Redesigning a minibinder for a DUF6968 protein

The target is a DUF6968 domain-containing protein from Nitrobacteraceae.

Target sequence: MLIAERILRLQRGDTHHGVPVRVFLPVAGQAAWSCGWEIHWPGSIRSGTALGHDALQALVLALQAIGAQLYASDAHAAGELSWTNGRRGYGVPVSRLIRDRLEGDDAETL

Starting minibinder sequence: SRRRLDGPARELLERRVREMEEAYRRVKRRVEETGDPEGARILERIREAREELYRIIFDPEALYEGAGVSVQIASEIILAAVYRLLR

The predicted pose of the binder on its target:
């Protein structure tokens, strides 16, 4: 069951696409809760499932997984992806691990 | 005895482990052919992520510990990096 959606803008040359980003109702399992998520890139859907101790942890991890995928994407690196009017932020939680990793890689290369 | 994840949750994590193993094999081939230092760094990250995923599979309480919590996110980043390396 879909519980939230955000549509990002992807600009490639003169072409604009909507990129739906979706998170689904957390579901209880025996030892973990699961929360599905999707990113609808043009021509493909990236999907996954986060696992947590409870529904909130699973939900937060799903949102962070979406953030990780967006920030790691070619579209982000090329400056083609935005949420509102060309701003770089996408309005999802970003894991501290992601920020530290990206900064470290840039420092080592440059 | 330690509690284990149920079938669906275990399968999700085992699928991610298989994705890590596949990525490892492909990147290792690239490193052996080219000596790419970025590929060598990715191999180490894959190894670390695989270990943490197994820890969660065999001990679900690891889901709530630092590295166990973050490995689900780290593995997403690793797969994206592998895709960019191998395209």
């Amino acid at each position: 069951m879909l519980i939230a959606e955000r549509i990002l803008r992807l600009q490639r040359g003169d072409t604009h696409h909507g990129v739906p980003v979706r998170v689904f109702l957390p579901v209880a399992g025996q030892a973990a809760w699961s929360c599905g998520w999707e990113i609808h890139w043009p021509g493909s859907i990236r999907s996954g499932t986060a696992l947590g101790h409870d529904a909130l942890q699973a939900l937060v991890l799903a949102l962070q997984a979406i953030g990780a995928q967006l920030y790691a994407s070619d579209a982000h690196a090329a400056g083609e992806l935005s949420w509102t009017n060309g701003r770089r932020g996408y309005g999802v939680p970003v894991s501290r691990l992601i920020r530290d990793r990206l900064e470290g890689d840039d420092a080592e290369t440059l | 005895s330690r509690r284990r994840l149920d079938g669906p949750a275990r399968e999700l994590l085992e699928r991610r482990v298989r994705e890590m193993e596949e990525a490892y094999r492909r990147v290792k081939r690239r490193v052996e052919e080219t000596g790419d230092p970025e590929g060598a760094r990715i191999l180490e990250r894959i190894r670390e992520a695989r270990e943490e995923l197994y820890r969660i599979i065999f001990d679900p309480e690891a889901l709530y510990e630092g590295a166990g919590v973050s490995v689900q996110i780290a593995s997403e980043i690793i797969l994206a990096a592998v895709y960019r390396l191998l395209r």

The structures and binding effects described here are all computed predictions, and none has been measured.

We begin with Ser70Glu, which is predicted to strengthen binding. Position 70 sits in the binder's fourth helix, where serine only grazes the target's Leu97. Glutamate is longer and negatively charged, and it forms a salt bridge with the target's Arg96, the likely source of the gain. This design becomes the reference, our name for the best so far, on which each new step is built and against which it is judged.

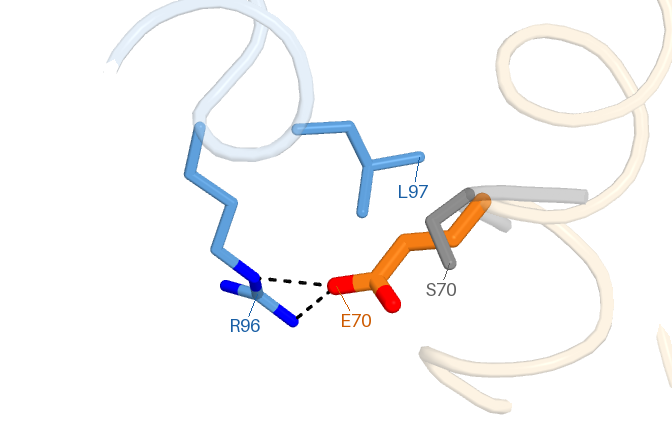
Ser70Glu beside the target's Arg96 and Leu97, with the old side chain in gray, the new one in orange and target residues in blue. The close-ups each come from a single predicted structure, whose polar contacts are dashed; a bond that most other predictions lack is treated as absent in the text.

Next comes Glu33Arg/Tyr64Leu, and predicted binding strengthens. Position 33, in the first helix, has no lasting contact with the target in either form. In the third helix, leucine rests against the target's His53, as tyrosine did. The binder's neighboring Leu63 now also meets His53 and makes a backbone hydrogen bond to the target's Gln57, while the binder's Glu76 and Ile77 lose their packing on the target's Trp37 and Ala68, respectively. Perhaps a smaller side chain lets the third helix settle closer, but we cannot credit either replacement alone. Both enter the reference.

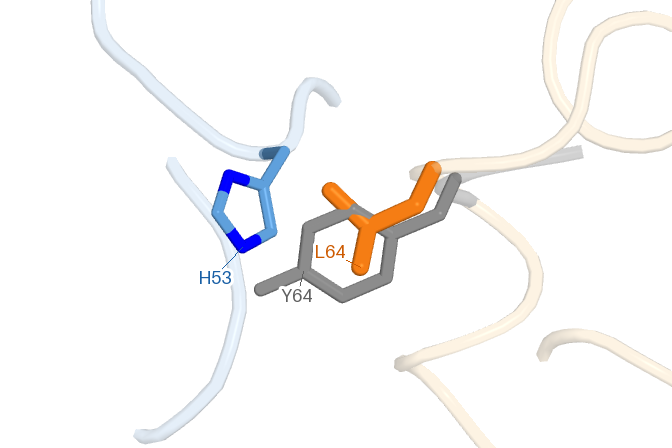
Tyr64Leu next to the target's His53.

Asp6Ser/Arg87Asn is predicted to weaken binding. These positions lie in loops at opposite ends of the binder chain. Asp6 hydrogen-bonds to the backbone of the target's Gln30, a residue that serine hardly reaches. Arg87 forms a salt bridge with the target's Asp74, whereas the shorter, neutral asparagine finds no stable partner. Either lost interaction could account for the decline, and the reference stays as it is.

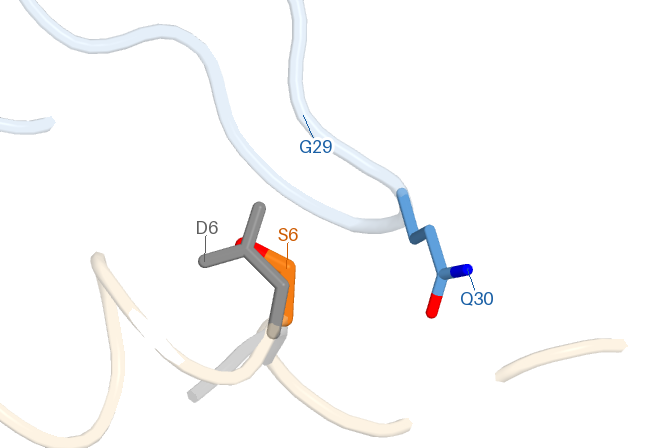
Asp6Ser near the target's Gly29 and Gln30.

With Arg16His/Leu63Glu, predicted binding weakens sharply. In the reference, Arg16 of the first helix has no persistent target contact, but Leu63 lies against the target's Gly52 and His53 and bonds through its backbone to Gln57. The variant cannot be placed reliably on the target, so we have no new contacts to read. A plausible explanation is the cost of putting a charge where leucine packs, though the histidine may contribute. We keep neither.

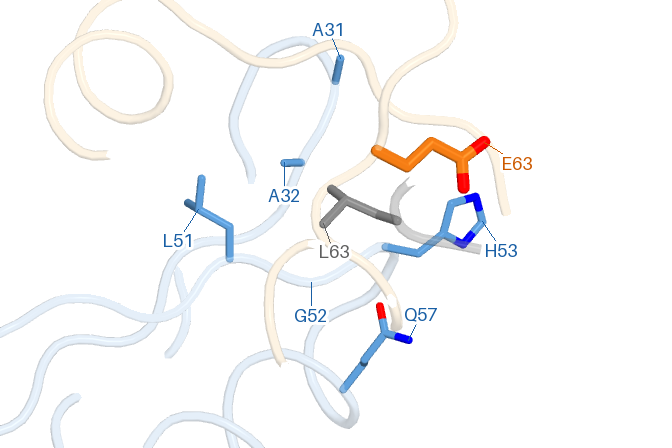
Leu63Glu, laid onto the reference's pose, with the target's Ala31, Ala32, Leu51, Gly52, His53 and Gln57.

The step Asp6His/Gln72Trp is predicted to weaken binding greatly. The binder's Gln72, in the fourth helix, does two jobs at the target's Leu51, packing against it and hydrogen-bonding to its backbone. Asp6 supplies the bond to the target's Gln30 backbone. Here too the variant's placement is uncertain. Tryptophan may be too bulky to reproduce glutamine's fit, and histidine may be a poor substitute for aspartate, but we cannot separate the effects. Both are dropped.

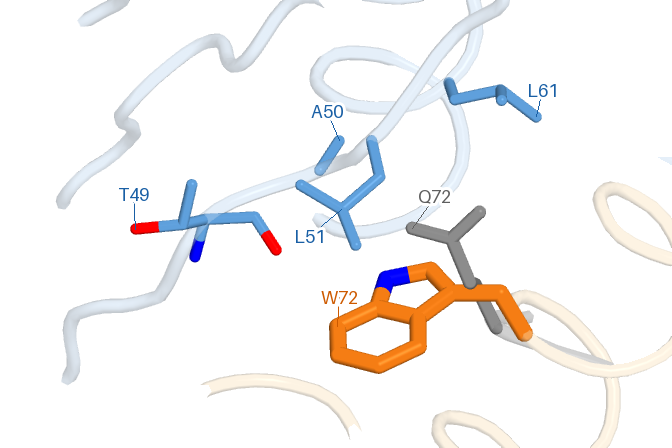
Gln72Trp with the target's Thr49, Ala50, Leu51 and Leu61.

Ile42Leu leaves predicted binding about the same. This second-helix position has no sustained contact with the target before or after, and exchanging hydrophobic side chains of equal size probably disturbs little. The reference keeps isoleucine.

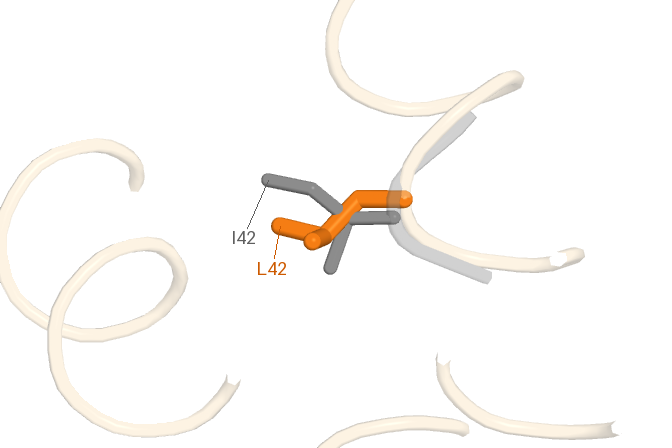
Ile42Leu, with no target residue close enough to be drawn.

Now take Glu65Ser, which is predicted to weaken binding. The position lies in the loop between the third and fourth helices, and neither side chain holds on to the target, so direct contacts do not explain the result. Nearby, however, the binder's Leu63 trades its packing on the target's Gly52 and His53 for packing on Leu51. That suggests the loop helps position its neighbors. Glu65 stays.

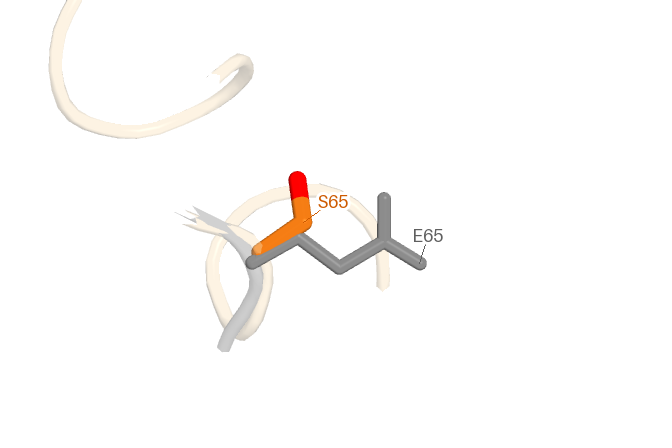
Glu65Ser, with no target residue within drawing range.

For Arg45Lys/Glu70Ala, the prediction is a large weakening of binding. In the second helix, lysine picks up a contact with the target's Leu110, where arginine had no regular partner. Glu70, which in this reference lies against the target's Leu97, becomes an alanine that only brushes it and has no charge to offer the nearby Arg96. The binder's Leu63 also loses its hold on the target's Gly52, His53 and Gln57, although Glu76 gains packing on the target's Trp37 and a backbone hydrogen bond to Gln69. Given our first step, losing the glutamate is the likelier cause, but the pair does not prove it. We discard both.

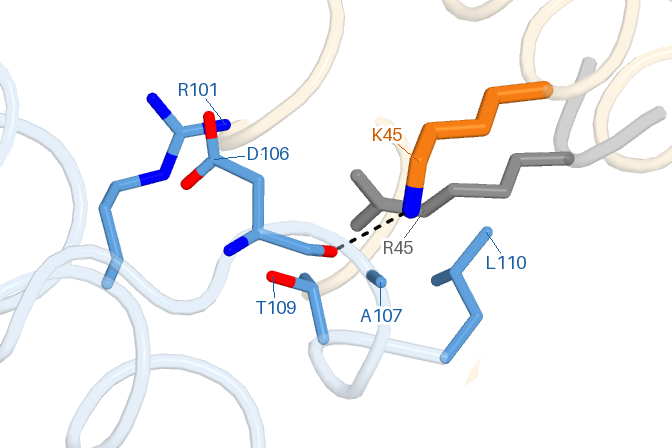
Arg45Lys with the target's Arg101, Asp106, Ala107, Thr109 and Leu110.

Arg3His/Leu13Ile is expected to weaken binding severely. Arg3, in the binder's opening loop, lightly touches the target's Gln30 and Ala31, and histidine maintains neither contact. In the first helix, both leucine and isoleucine meet the target's Leu51. Elsewhere, Leu63 comes away from the target's Gly52 and His53, Glu76 gains the same contacts as in the previous step, and Arg84 gains a salt bridge to the target's Asp74. Isoleucine branches close to the backbone and may fit the helix less well, but these mixed changes do not clearly explain so large a loss. The reference is unchanged.

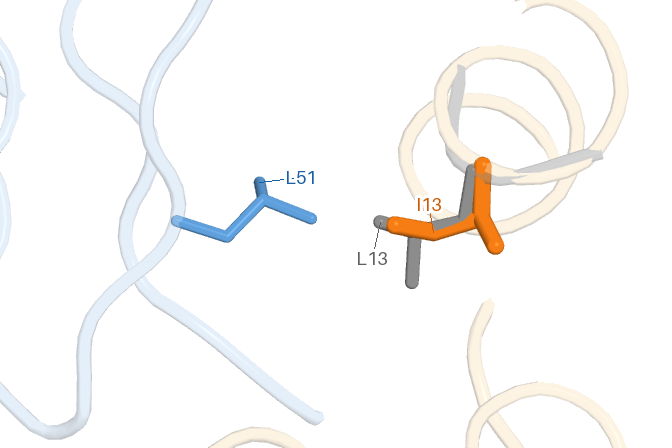
Leu13Ile against the target's Leu51.

Leu12Val/Val69Arg is predicted to strengthen binding. Valine at position 12, in the first helix, preserves leucine's contact with the target's Thr49. In the fourth helix, Val69 lay against the target's Leu61, and arginine now reaches Gln57. The binder's Leu63 also adds packing on the target's Leu51. Arginine's long hydrocarbon stem and polar tip may suit this border between nonpolar and polar surface, although the gain belongs to the pair. Both are carried forward.

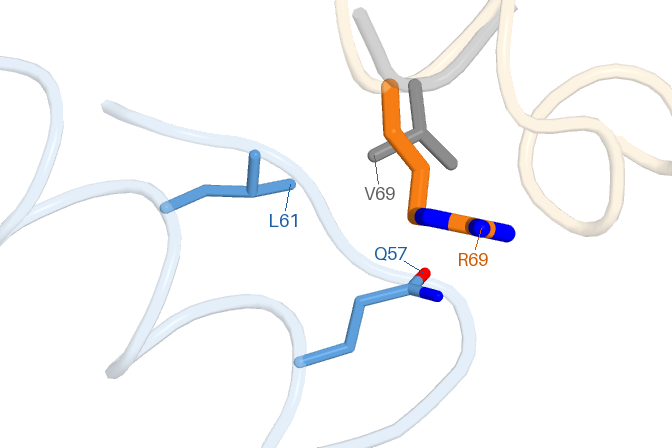
Val69Arg with the target's Gln57 and Leu61.

When we make Met20Leu/Gly66Glu, modelled binding strengthens. Position 20, in the first helix, has no consistent target contact with either side chain. Gly66, at the start of the fourth helix, has none either, but glutamate there forms a salt bridge with the target's Arg96. Glutamate also tends to favor the first turn of a helix. The new charge pair is an attractive explanation, though Leu20 could help within the binder. The reference takes both.

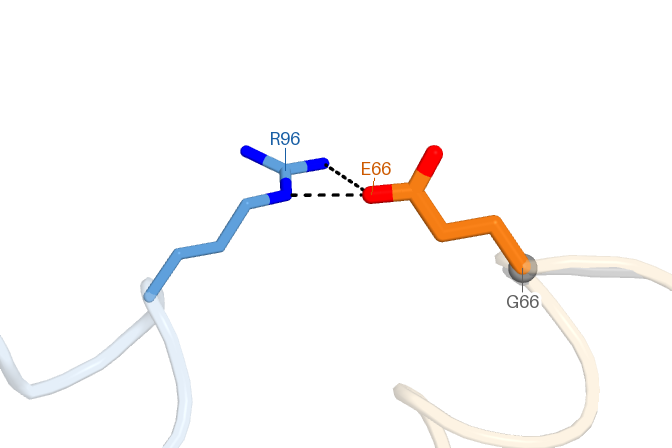
Gly66Glu beside the target's Arg96.

Leu13Val/Arg84Leu brings a steep weakening of predicted binding. The shorter valine scarcely reaches the target's Leu51, against which Leu13 packed. Near the end of the fourth helix, Arg84 donated a hydrogen bond to the backbone of the target's Ala72. Leucine's side chain cannot do that, and merely skims Ala72 and Asp74. The binder shifts on the target, and its Asp6 loses the bond to the target's Gln30. Both pairs that replace Leu13 have fared badly, which suggests that its shape matters without isolating it. Neither replacement is kept.

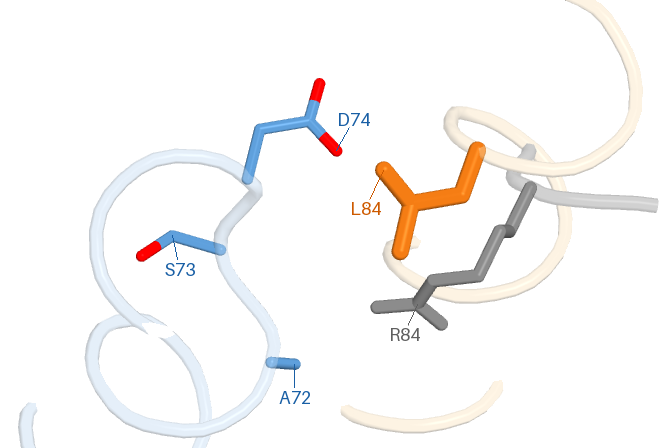
Arg84Leu near the target's Ala72, Ser73 and Asp74.

Glu61Arg/Arg84Gln makes little difference to predicted binding. In the third helix, Glu61 had only a glancing contact with the target's His53, and arginine has no dependable one. At position 84, glutamine exchanges the hydrogen bond to the target's Ala72 backbone for one to Asp74. So arginine seems dispensable here, perhaps because another polar side chain can find a partner. With no clear gain, we keep the reference.

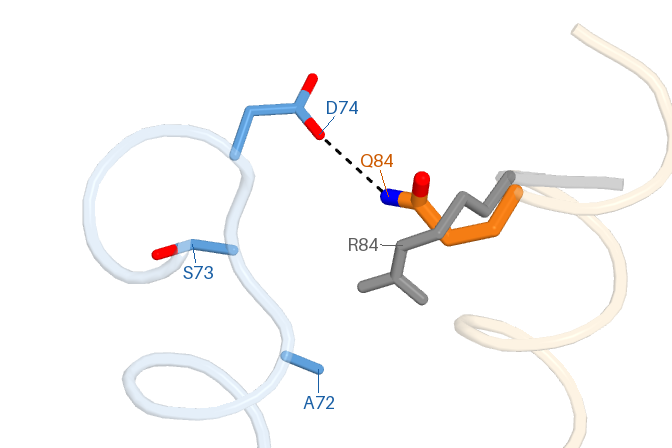
Arg84Gln near the target's Ala72, Ser73 and Asp74.

With Arg45Ala, predicted binding is essentially unchanged. Neither side chain engages the target steadily from this second-helix position, and the reference retains arginine. Since most of that side chain can go at little cost, we have more reason to suspect Glu70Ala in the earlier Arg45Lys/Glu70Ala step.

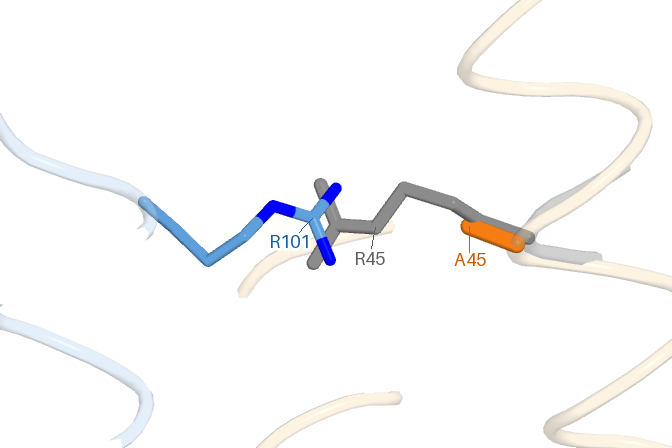
Arg45Ala with the target's Arg101.

Arg4His is predicted to weaken binding. In the opening loop, arginine brushes the target's Gln30 and Ala31, while histidine brushes only Ala31. Reach or positive charge may matter here, but such faint contacts offer only a partial explanation. Arg4 remains.

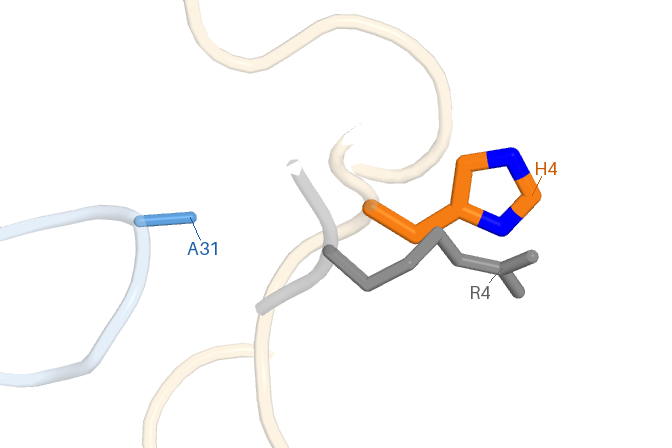
Arg4His beside the target's Ala31.

Ala74Ile/Glu76Tyr leaves predicted binding roughly level. Both positions are in the fourth helix. Isoleucine packs against the target's Leu97, which alanine hardly met. Tyrosine lies against the target's Trp37, Ala65 and Gln69, but gives up glutamate's salt bridge to Arg46 and hydrogen bond to Gln69. Added packing may simply offset the lost polar interactions, and we adopt neither replacement.

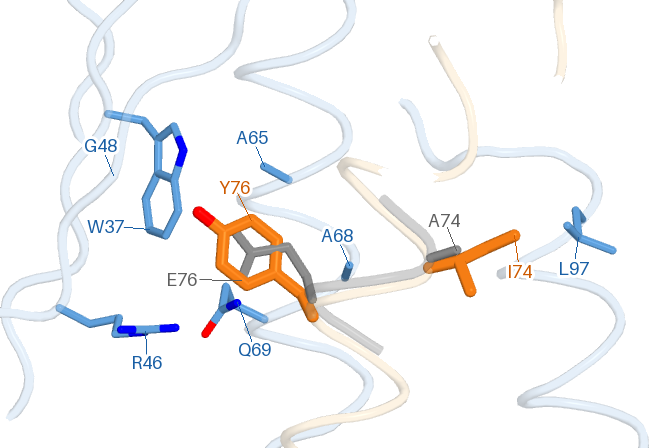
Ala74Ile/Glu76Tyr with target residues including Trp37, Arg46, Ala65, Gln69 and Leu97.

The best design overall therefore carries Leu12Val/Met20Leu/Glu33Arg/Tyr64Leu/Gly66Glu/Val69Arg/Ser70Glu. It is predicted to bind far more strongly than the starting design, and its interface is modelled with confidence.

Final minibinder sequence: SRRRLDGPAREVLERRVRELEEAYRRVKRRVERTGDPEGARILERIREAREELYRIIFDPEALLEEAGREVQIASEIILAAVYRLLR

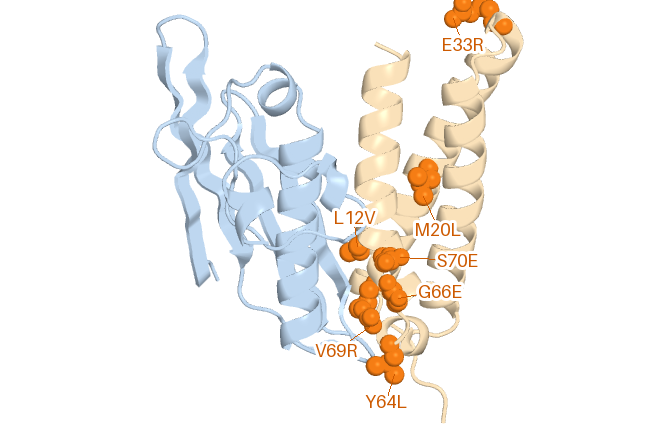
The whole final complex, with the target in pale blue, the binder in pale orange and the side chains that differ from the start as orange spheres.

So what does this target want from a binder? Along the fourth helix, the predictions favor glutamates at positions 66 and 70, both paired with the target's Arg96, and a long side chain such as Arg69 lying across the target's Gln57 and Leu61. The favored design keeps Gln72 bonded to the target's Leu51 backbone, and hydrophobic Ile73 and Ile77 covering the target's Leu61, Leu97 and Ile98 between them, though those isoleucines were never varied. Glu76 pairs with the target's Arg46 and Gln69, with tyrosine tolerated there alongside Ile74.

Around the target's Thr49 to His53, the predictions favor aliphatic side chains, namely the binder's Val12, Leu13, Leu63 and Leu64. At the edges they favor polar partners: Asp6 for the target's Gln30 backbone, arginine or glutamine at position 84 for its Ala72 or Asp74, and Arg87 for Asp74.

They argue against a charge at binder position 63, a bulky ring at 72, valine or isoleucine at 13, and removing the acid at 70, bearing in mind that these warnings come largely from paired replacements. They also favor keeping the binder's Arg4 and Glu65, where single replacements weaken predicted binding even though neither residue makes much contact with the target.